The target is a ubiquitin-like domain-containing protein from the plant order Lamiales, and the sequence used may be just one domain of it. The site is a face of its β-strands together with the adjoining loops. The binder is a 120-residue nanobody.

Target sequence: MKLVAELLTGSLFYVEVKEDDTVGDLKREIGDQENLPTDRLIFILDDFYNNRTLMDNNETPLKDYGVRDSSHIYIFFEPADDIDSPTSCPKDSASNEPSSPNAAVT

Starting design: QVQLQESGGGLVQPGGSLRLSCAASGLISSNNNMSWYRQAPGKERELVATTSSDGSRTQYADSVKGRFTISRDNAKNTVSLQMNSLKPEDTAVYYCNLLEFYGRRGDFYWGQGTQVTVSS

Predicted structure:
Amino acid sequence: MKLVAELLTGSLFYVEVKEDDTVGDLKREIGDQENLPTDRLIFILDDFYNNRTLMDNNETPLKDYGVRDSSHIYIFFEPADDIDSPTSCPKDSASNEPSSPNAAVT
Amino acid sequence: QVQLQESGGGLVQPGGSLRLSCAASGLISSNNNMSWYRQAPGKERELVATTSSDGSRTQYADSVKGRFTISRDNAKNTVSLQMNSLKPEDTAVYYCNLLEFYGRRGDFYWGQGTQVTVSS
Repeated sequence: MKLVAELLTGSLFYVEVKEDDTVGDLKREIGDQENLPTDRLIFILDDFYNNRTLMDNNETPLKDYGVRDSSHIYIFFEPADDIDSPTSCPKDSASNEPSSPNAAVT
Repeated sequence: QVQLQESGGGLVQPGGSLRLSCAASGLISSNNNMSWYRQAPGKERELVATTSSDGSRTQYADSVKGRFTISRDNAKNTVSLQMNSLKPEDTAVYYCNLLEFYGRRGDFYWGQGTQVTVSS
């Protein structure tokens, strides 16, 4: 099924998920697709009847929250001092091994 | 029903300062985040600053770090944005946002916006 996701920046995008996918599966899919910090995502389902559901249980299937094809998901982030996403490119990890007495400056 | 009212926008010269305020009226949960966003003409809306309900966690856009300070007064349900060393690129409509949590519910609200113009 295809969902409509919305960041408060006004960015809208589609995300495709399987019918039996969980909230955690959706967080991983969105984090990978948009390069967002998966562990800081907050999802609010909006169903047009002023039912704003916080989807905070990562193990719960999306359909058990009432998520359907074309459902609208608002995305927020937990506040943090650093908003840079921890990208999946750990380029710094290899440079820390060769020189034990010299800590990486970064 | 929660309502947000921004104030403090206006015209200021480069290098000047402004203080924005946003007052929340109505019943709000103790578990909430308050934020400032801005939208310049022809650009997407962007996060400027956000703070947790007790103010212990704050986050700023890189473009405003060191110049802007978010603070809140929970006795008045008010969040403020002190904007120093203003630049022409800070010209935008500034919006207040409230995100609140009630157990299994989450609600969010926008203010109407206040114009900030930085021009000589």

Every structure and effect described here is computed, and none has been confirmed by experiment. Numbering is sequential along each chain and follows no antibody scheme. Target residues are labelled as such; all others belong to the binder.

In the starting design, CDR3 lies across the strands, with Leu99 on target Phe76, Phe101 on target Ile42 and Leu54, and Phe108 on target Arg52, Tyr74 and Phe76. CDR1 and CDR2 gather around target Pro79, while framework residues Tyr37, Arg45 and Trp110 meet target Leu8.

Trial 1 combines Asn33Ser, Arg104Asp and Arg105His, and the predicted effect on binding is strongly destabilizing. Beforehand, Asn33 in CDR1 rests on target Pro79, Arg104 pairs backbones with target Leu54, and Arg105 hydrogen-bonds to the backbone of target Asn50. The variant has no reliable pose, so the loss cannot be traced to a particular contact.

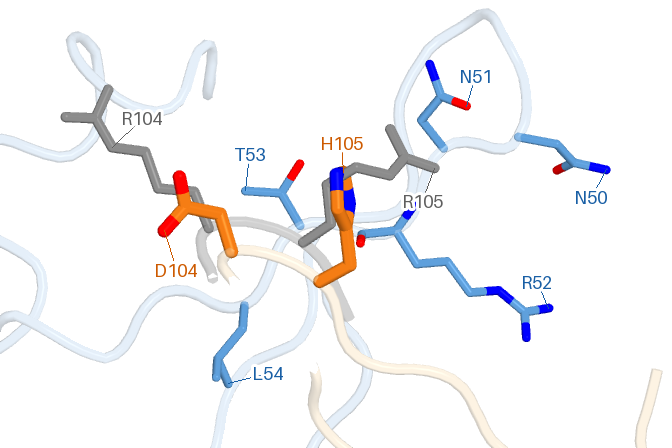
Arg105His and Arg104Asp beside target Asn50 through Leu54, with old side chains gray, new ones orange and target residues blue. Each close-up shows one of several predicted models, with close polar atoms joined by dashes; the text goes by what most predictions agree on, which may be fewer bonds.

In trial 2, the Thr50Ile and Asp107Glu substitutions reduce predicted affinity for the target. Thr50 in CDR2 originally sits against target Pro79, and Asp107 in CDR3 against target Arg52. Both replacements are larger and may crowd these contacts, although the variant's placement is too uncertain to tell.

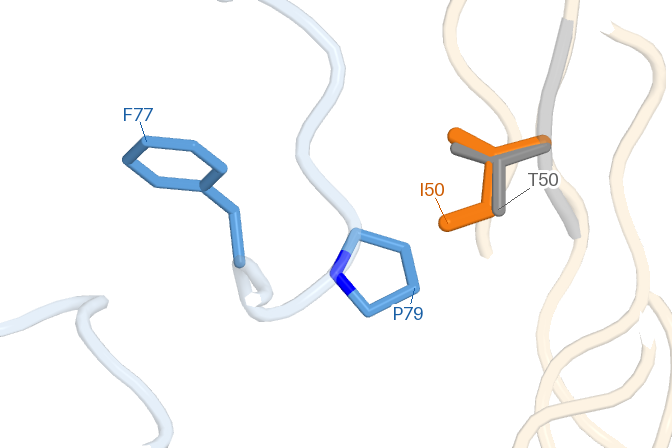
Thr50Ile laid onto the earlier pose, near target Phe77 and Pro79.

The substitution set of trial 3, Thr58Ile, Gly106Tyr and Phe108Tyr, is predicted to fall far below the best design so far, still the starting one. Thr58 only grazes target Ala80 and Asp81, whereas Gly106 pairs backbones with target Arg52, which Phe108 also contacts. No dependable pose emerges, perhaps because a tyrosine ring cannot fit where the backbones approach so closely.

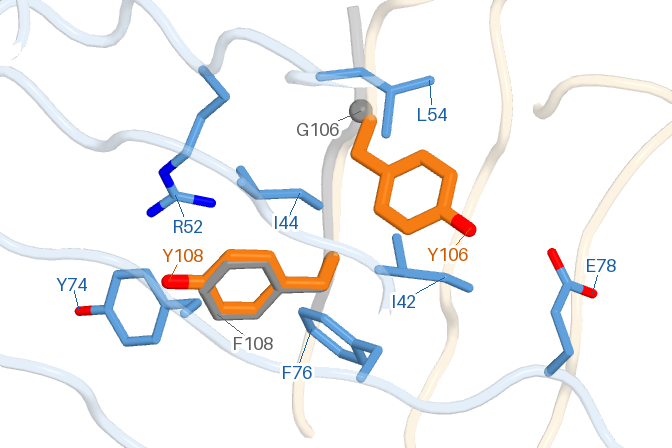
Gly106Tyr and Phe108Tyr overlaid on the earlier pose, with target Ile44, Arg52, Tyr74 and Phe76.

With Leu99Lys and Gly106Asn included in trial 4, the binder is expected to bind far more weakly than the starting design. A charge replaces the leucine lying on target Phe76, and a polar side chain appears at the backbone pairing with target Arg52. Either could be costly to bury, but the new contacts cannot be established.

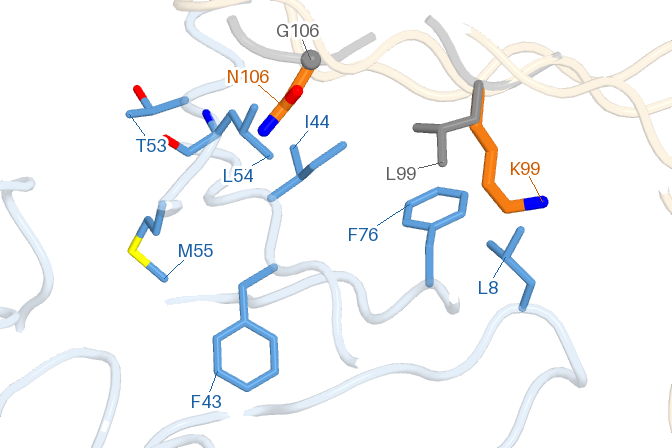
Leu99Lys and Gly106Asn placed on the earlier pose, near target Leu8, Ile44, Leu54 and Phe76.

Trial 5 introduces Asn33Tyr and Gly106Ala, and the predicted effect on binding is stabilizing. Tyr33 keeps the contact with target Pro79 and extends to target Phe76. Ala106 retains the backbone hydrogen bond to target Arg52 and adds packing against target Ile44. The pose shifts, and Phe108 trades target Phe76 for target Leu8. Both substitutions plausibly cover more nonpolar surface, and both are carried forward.

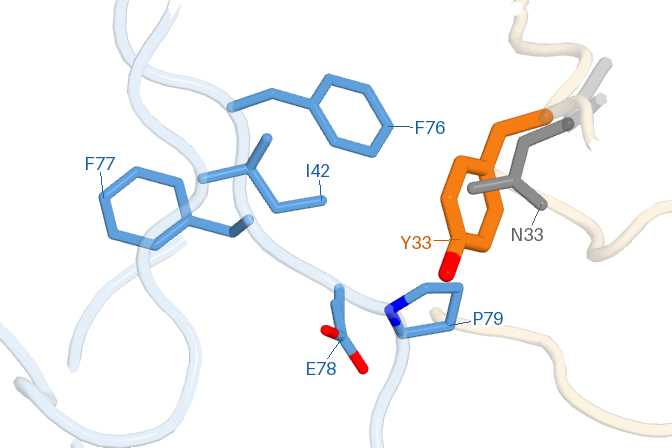
Asn33Tyr with target Ile42, Phe76, Glu78 and Pro79.

In trial 6, the Arg105Gln and Phe108Tyr substitutions lower the computed affinity. Position 105 now only brushes the target, with either side chain. Tyr108 keeps target Arg52 and Tyr74 but leaves target Leu8 for target Phe76, which Tyr33 loses, while Gln59 gains packing on target Ala80. The added hydroxyl may push the ring into a less favorable position.

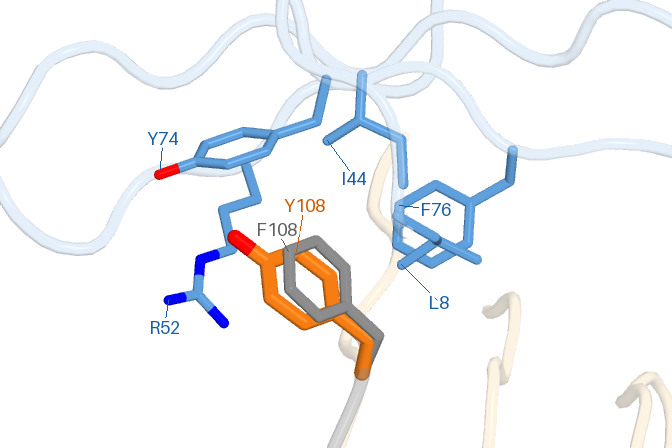
Phe108Tyr among target Leu8, Arg52, Tyr74 and Phe76.

The set in trial 7, Arg57Leu and Phe108Asn, is predicted to underperform the best design so far by a wide margin. Arg57 in CDR2 forms salt bridges with target Glu78 and Asp81, which leucine cannot make. Asparagine is probably too small and polar to replace the ring against target Leu8, Arg52 and Tyr74. The variant cannot be placed with confidence.

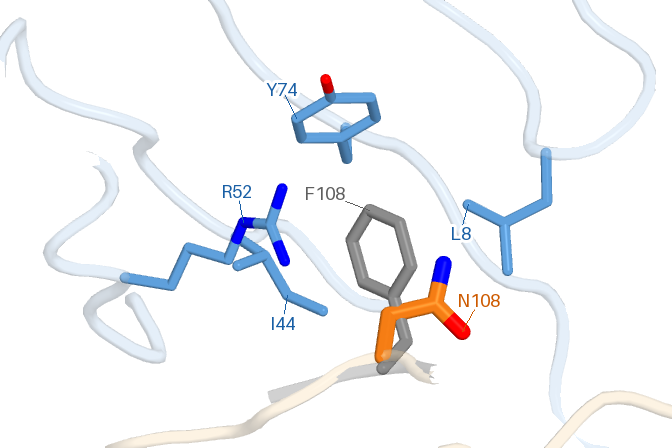
Phe108Asn superimposed on the earlier pose, beside target Leu8, Ile44, Arg52 and Tyr74.

With Tyr33His and Leu99Gln included in trial 8, predicted binding tracks the best design so far closely. In a shifted pose, His33 keeps target Pro79 and exchanges target Phe76 for target Glu78. Gln99 holds target Phe76 and adds target Leu8, while Phe101 and Phe108 also reach target Phe76. These changes may offset one another, and neither substitution is kept.

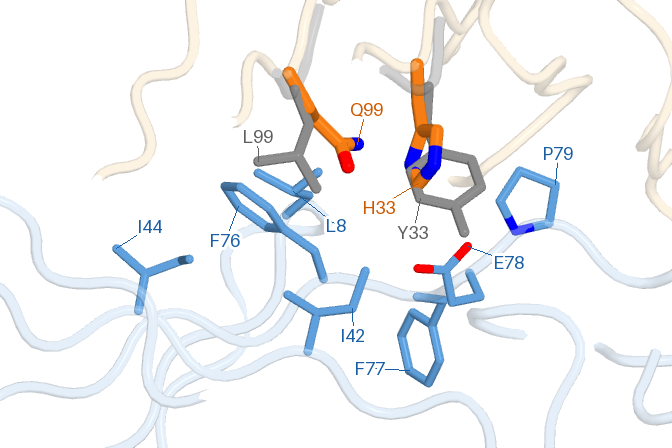
Tyr33His and Leu99Gln with target Leu8, Phe76, Glu78 and Pro79.

Trial 9 pairs Ser56Glu with Leu99His, and the computed effect on binding is strongly destabilizing. Position 56 in CDR2 only skims target Ile83 before and after. His99 keeps target Phe76 and gains target Leu8, which Phe108 loses, and Phe101 picks up target Phe76. The rigid imidazole may disturb its neighbors, but these modest changes do not explain so large a drop.

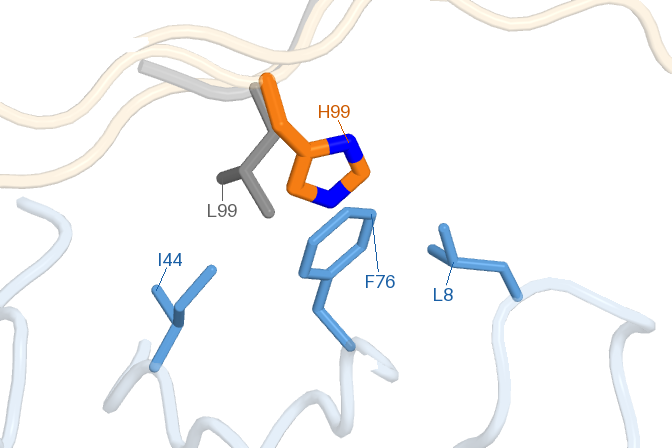
Leu99His against target Leu8, Ile44 and Phe76.

In trial 10, the Gly103Ala and Phe108Val substitutions sharply reduce predicted affinity. Position 103 in CDR3 gives up only a glancing contact with target Leu54. Val108 retains target Arg52 but loses target Leu8 and Tyr74, suggesting that it is too short to span this patch. Losing glycine's flexibility could also matter.

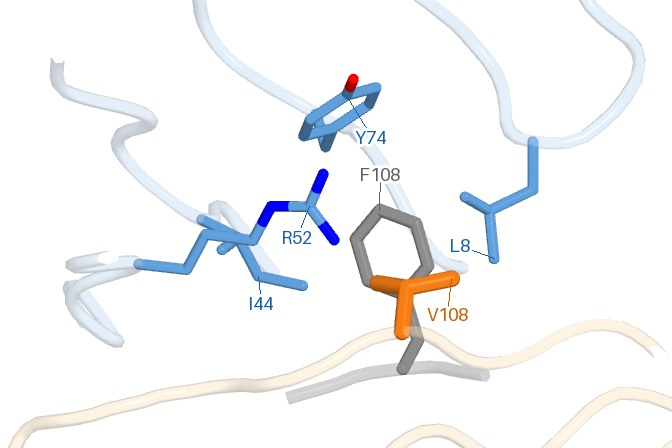
Phe108Val beside target Leu8, Ile44, Arg52 and Tyr74.

The set in trial 11, Tyr33Glu, Asn97Ser and Arg104Lys, is computed to stand far below the best design so far, and yields no trustworthy pose. Asn97 hardly reaches target Leu8, and Arg104 holds target Leu54 through backbone atoms that lysine shares. Glu33 is therefore a plausible cause, since it puts a charge where a ring lay on target Phe76 and Pro79, but its effect is not isolated.

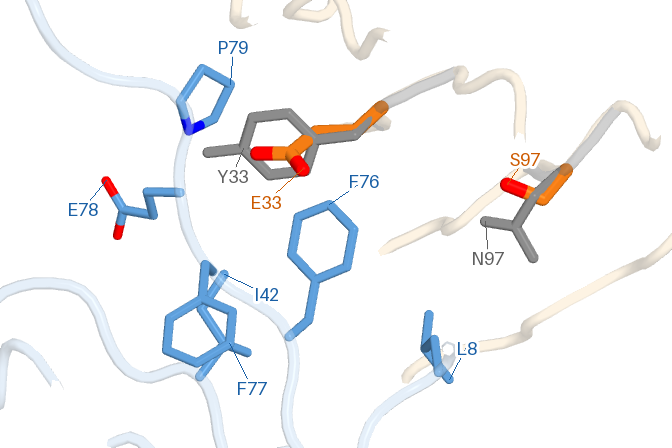
Tyr33Glu and Asn97Ser laid onto the earlier pose, with target Leu8, Phe76, Glu78 and Pro79.

With Arg57Lys and Tyr102Ser included in trial 12, the binder is expected to outbind the best design so far. Lys57 stays against target Pro79 and Asp81 but lacks arginine's salt bridges to target Glu78 and Asp81. Position 102 has no persistent target contact in either form. Elsewhere, Phe101 gains target Ile44 and Ala106 packs against target Arg52, so the benefit may come indirectly from a better-seated CDR3. Both substitutions are carried forward.

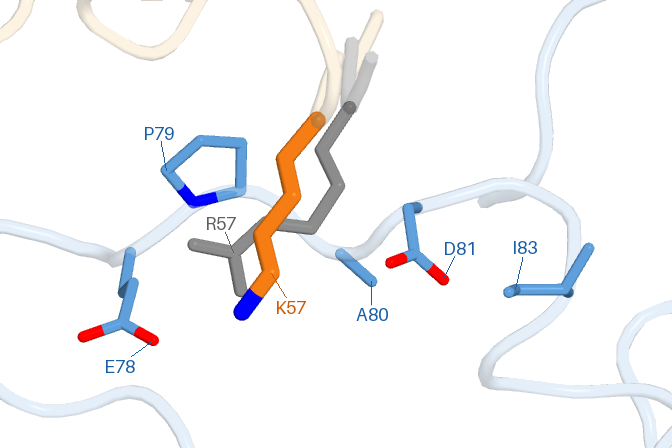
Arg57Lys near target Glu78, Pro79 and Asp81.

Trial 13 combines Ser35Phe and Phe108Gly, and the modelled effect on binding is strongly destabilizing. Ser35 in CDR1 lies just within reach of target Phe76, where a large ring may not fit. Glycine at 108 removes the whole side chain that meets target Leu8, Arg52 and Tyr74. No convincing pose remains.

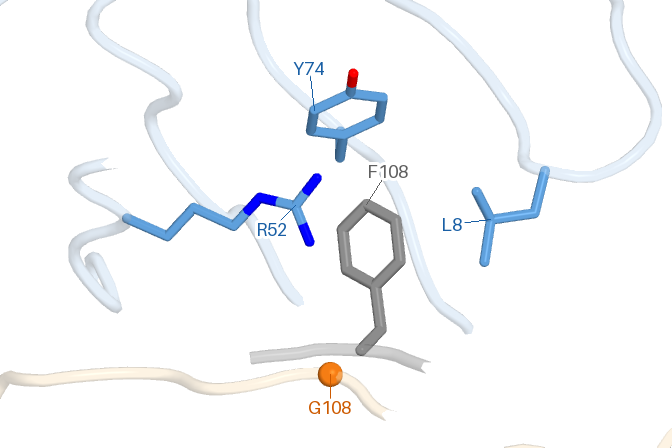
Phe108Gly with target Leu8, Arg52 and Tyr74.

In trial 14, the Phe101Lys and Phe108Leu substitutions reduce the expected affinity. Lys101 keeps target Leu54 but loses target Ile42 and Ile44. Leu108 lies against target Leu8, Ile44 and Tyr74, and its backbone hydrogen-bonds to target Arg52. As the pose shifts, Tyr37 leaves target Thr9 and Ala106 moves its packing from target Arg52 to target Leu54. A charge beside nonpolar residues, the loss of the ring at 108, or both may be responsible.

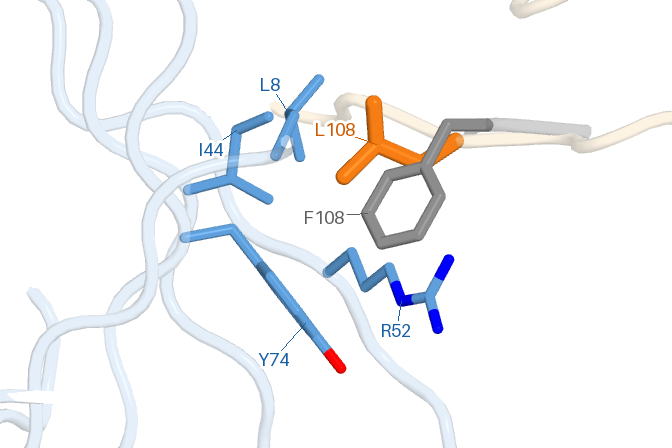
Phe108Leu among target Leu8, Ile44, Arg52 and Tyr74.

The set in trial 15, Thr58Pro and Phe108Trp, is predicted to trail far behind the best design so far. Trp108 adds target Ile44 and Phe76 to phenylalanine's contacts, while Pro58 loses threonine's faint ones. The pose shifts, separating Tyr33 from target Phe76, Tyr37 from target Thr9 and Lys57 from target Pro79. The larger ring may gain local contact at the expense of the wider interface, or proline may distort CDR2.

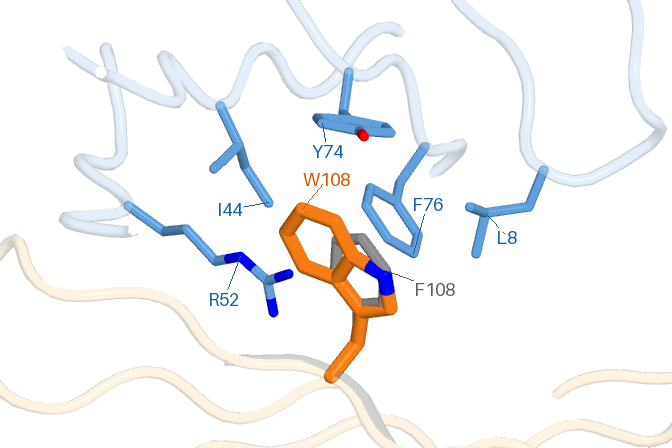
Phe108Trp with the old binder laid onto the new pose, near target Leu8, Ile44, Tyr74 and Phe76.

With Thr51Asp and Leu99Arg included in trial 16, the binder is expected to fall well short of the best design so far, by a large margin. Thr51 in CDR2 has no consistent target contact, whereas Leu99 now rests on target Ile44 and Phe76. The variant's pose is uncertain. As with lysine earlier, a long, charged side chain probably suits this nonpolar spot poorly.

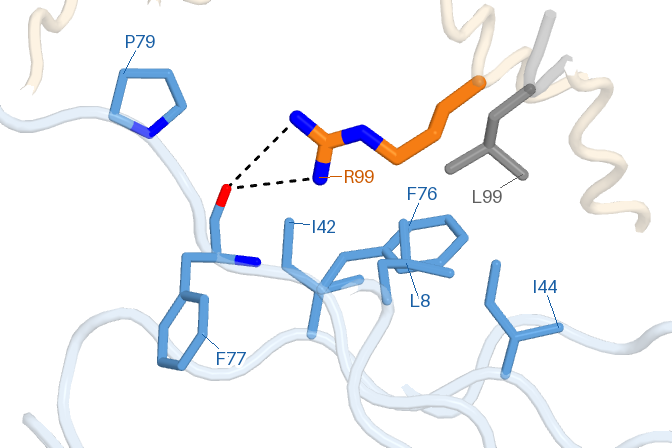
Leu99Arg beside target Leu8, Ile42, Ile44 and Phe76.

Trial 17 introduces Ile28Thr, Ser52Asn and Phe101Leu, and the predicted effect on binding is stabilizing. Position 28 in CDR1 stays without a steady contact, and position 52 in CDR2 still only brushes target Pro79. Leu101 keeps target Leu54 and releases target Ile42 and Ile44. In the shifted pose, Tyr33 hydrogen-bonds to target Glu78, Phe108 takes over target Ile44 from Leu99, and Ala106 packs against target Leu54 in place of target Arg52. The smaller leucine may let its neighbors settle, though its contribution is not isolated. All three substitutions are carried forward.

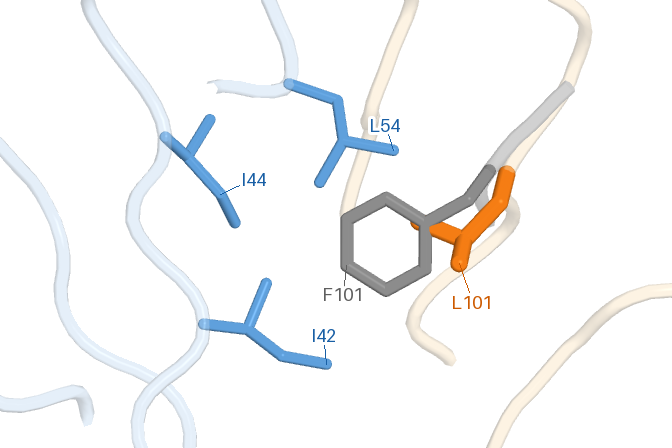
Phe101Leu with target Ile42, Ile44 and Leu54.

In trial 18, the Thr51Ile and Leu99Ala substitutions greatly reduce modelled affinity. Position 51 makes only marginal contact with target Pro79 in either form. Leu99 now spans target Ile42 and Phe76, whereas Ala99 reaches only the latter, and the pose shifts. A methyl group probably leaves this part of the interface underfilled.

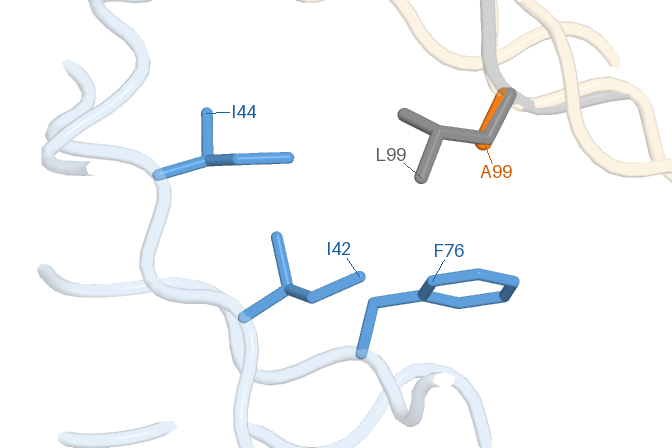
Leu99Ala against target Ile42, Ile44 and Phe76.

The set in trial 19, Ala106Thr, Asp107Leu and Phe108His, is predicted to underperform the best design so far severely, and no reliable pose results. Ala106 fits against target Ile44 and Leu54, Asp107 scarcely meets target Arg52, and Phe108 covers target Leu8, Ile44, Arg52 and Tyr74. Branched threonine may crowd the backbone pairing, and histidine may be too polar for its surroundings.

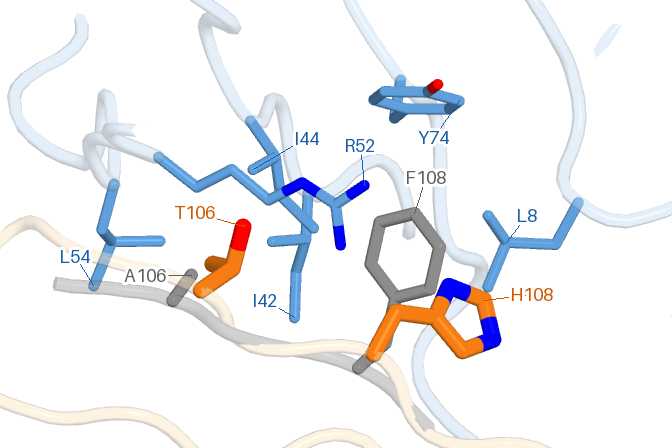
Phe108His and Ala106Thr overlaid on the earlier pose, with target Leu8, Ile44, Arg52, Leu54 and Tyr74.

The best design overall comes from trial 17 and carries Ile28Thr, Asn33Tyr, Ser52Asn, Arg57Lys, Phe101Leu, Tyr102Ser and Gly106Ala. It is predicted to bind far better than the starting design, and its interface is modelled with confidence.

Final design: QVQLQESGGGLVQPGGSLRLSCAASGLTSSNNYMSWYRQAPGKERELVATTNSDGSKTQYADSVKGRFTISRDNAKNTVSLQMNSLKPEDTAVYYCNLLELSGRRADFYWGQGTQVTVSS

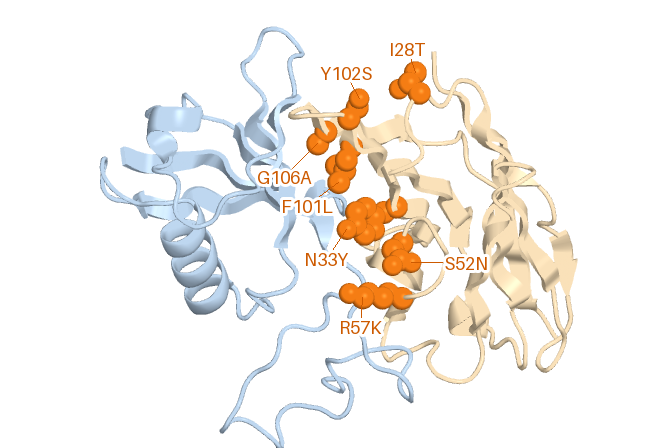
The whole final complex, with the target pale blue, the binder pale orange and side chains that differ from the start as orange spheres.

Because substitutions always come in groups, preferences at single positions are inferences. The predictions favor a CDR3 that covers the target's nonpolar strand face with closely fitting side chains. Phenylalanine is preferred at 108, against target Leu8, Ile44, Arg52 and Tyr74; every variant that replaces it fares worse. Leucine suits position 99, over target Ile42 and Phe76, with glutamine tolerated alongside His33. Leucine also suits 101, on target Leu54. Position 106 appears to need a small residue, preferably alanine, so that its backbone and that of residue 104 can pair with target Arg52 and Leu54, respectively.

Around this core, the predictions favor tyrosine at 33, packing against target Ile42, Phe76 and Pro79 and hydrogen-bonding to target Glu78. Thr50, Lys57 and Gln59 surround target Pro79, and the unvaried framework residues Tyr37, Glu44, Arg45 and Trp110 hold the stretch from target Leu8 to target Ser11. The predictions disfavor designs with a positive charge, a ring or a very short side chain at 99, anything tried that is larger than alanine at 106, serine or glutamate at 33, or a smaller, larger or more polar replacement for Phe108.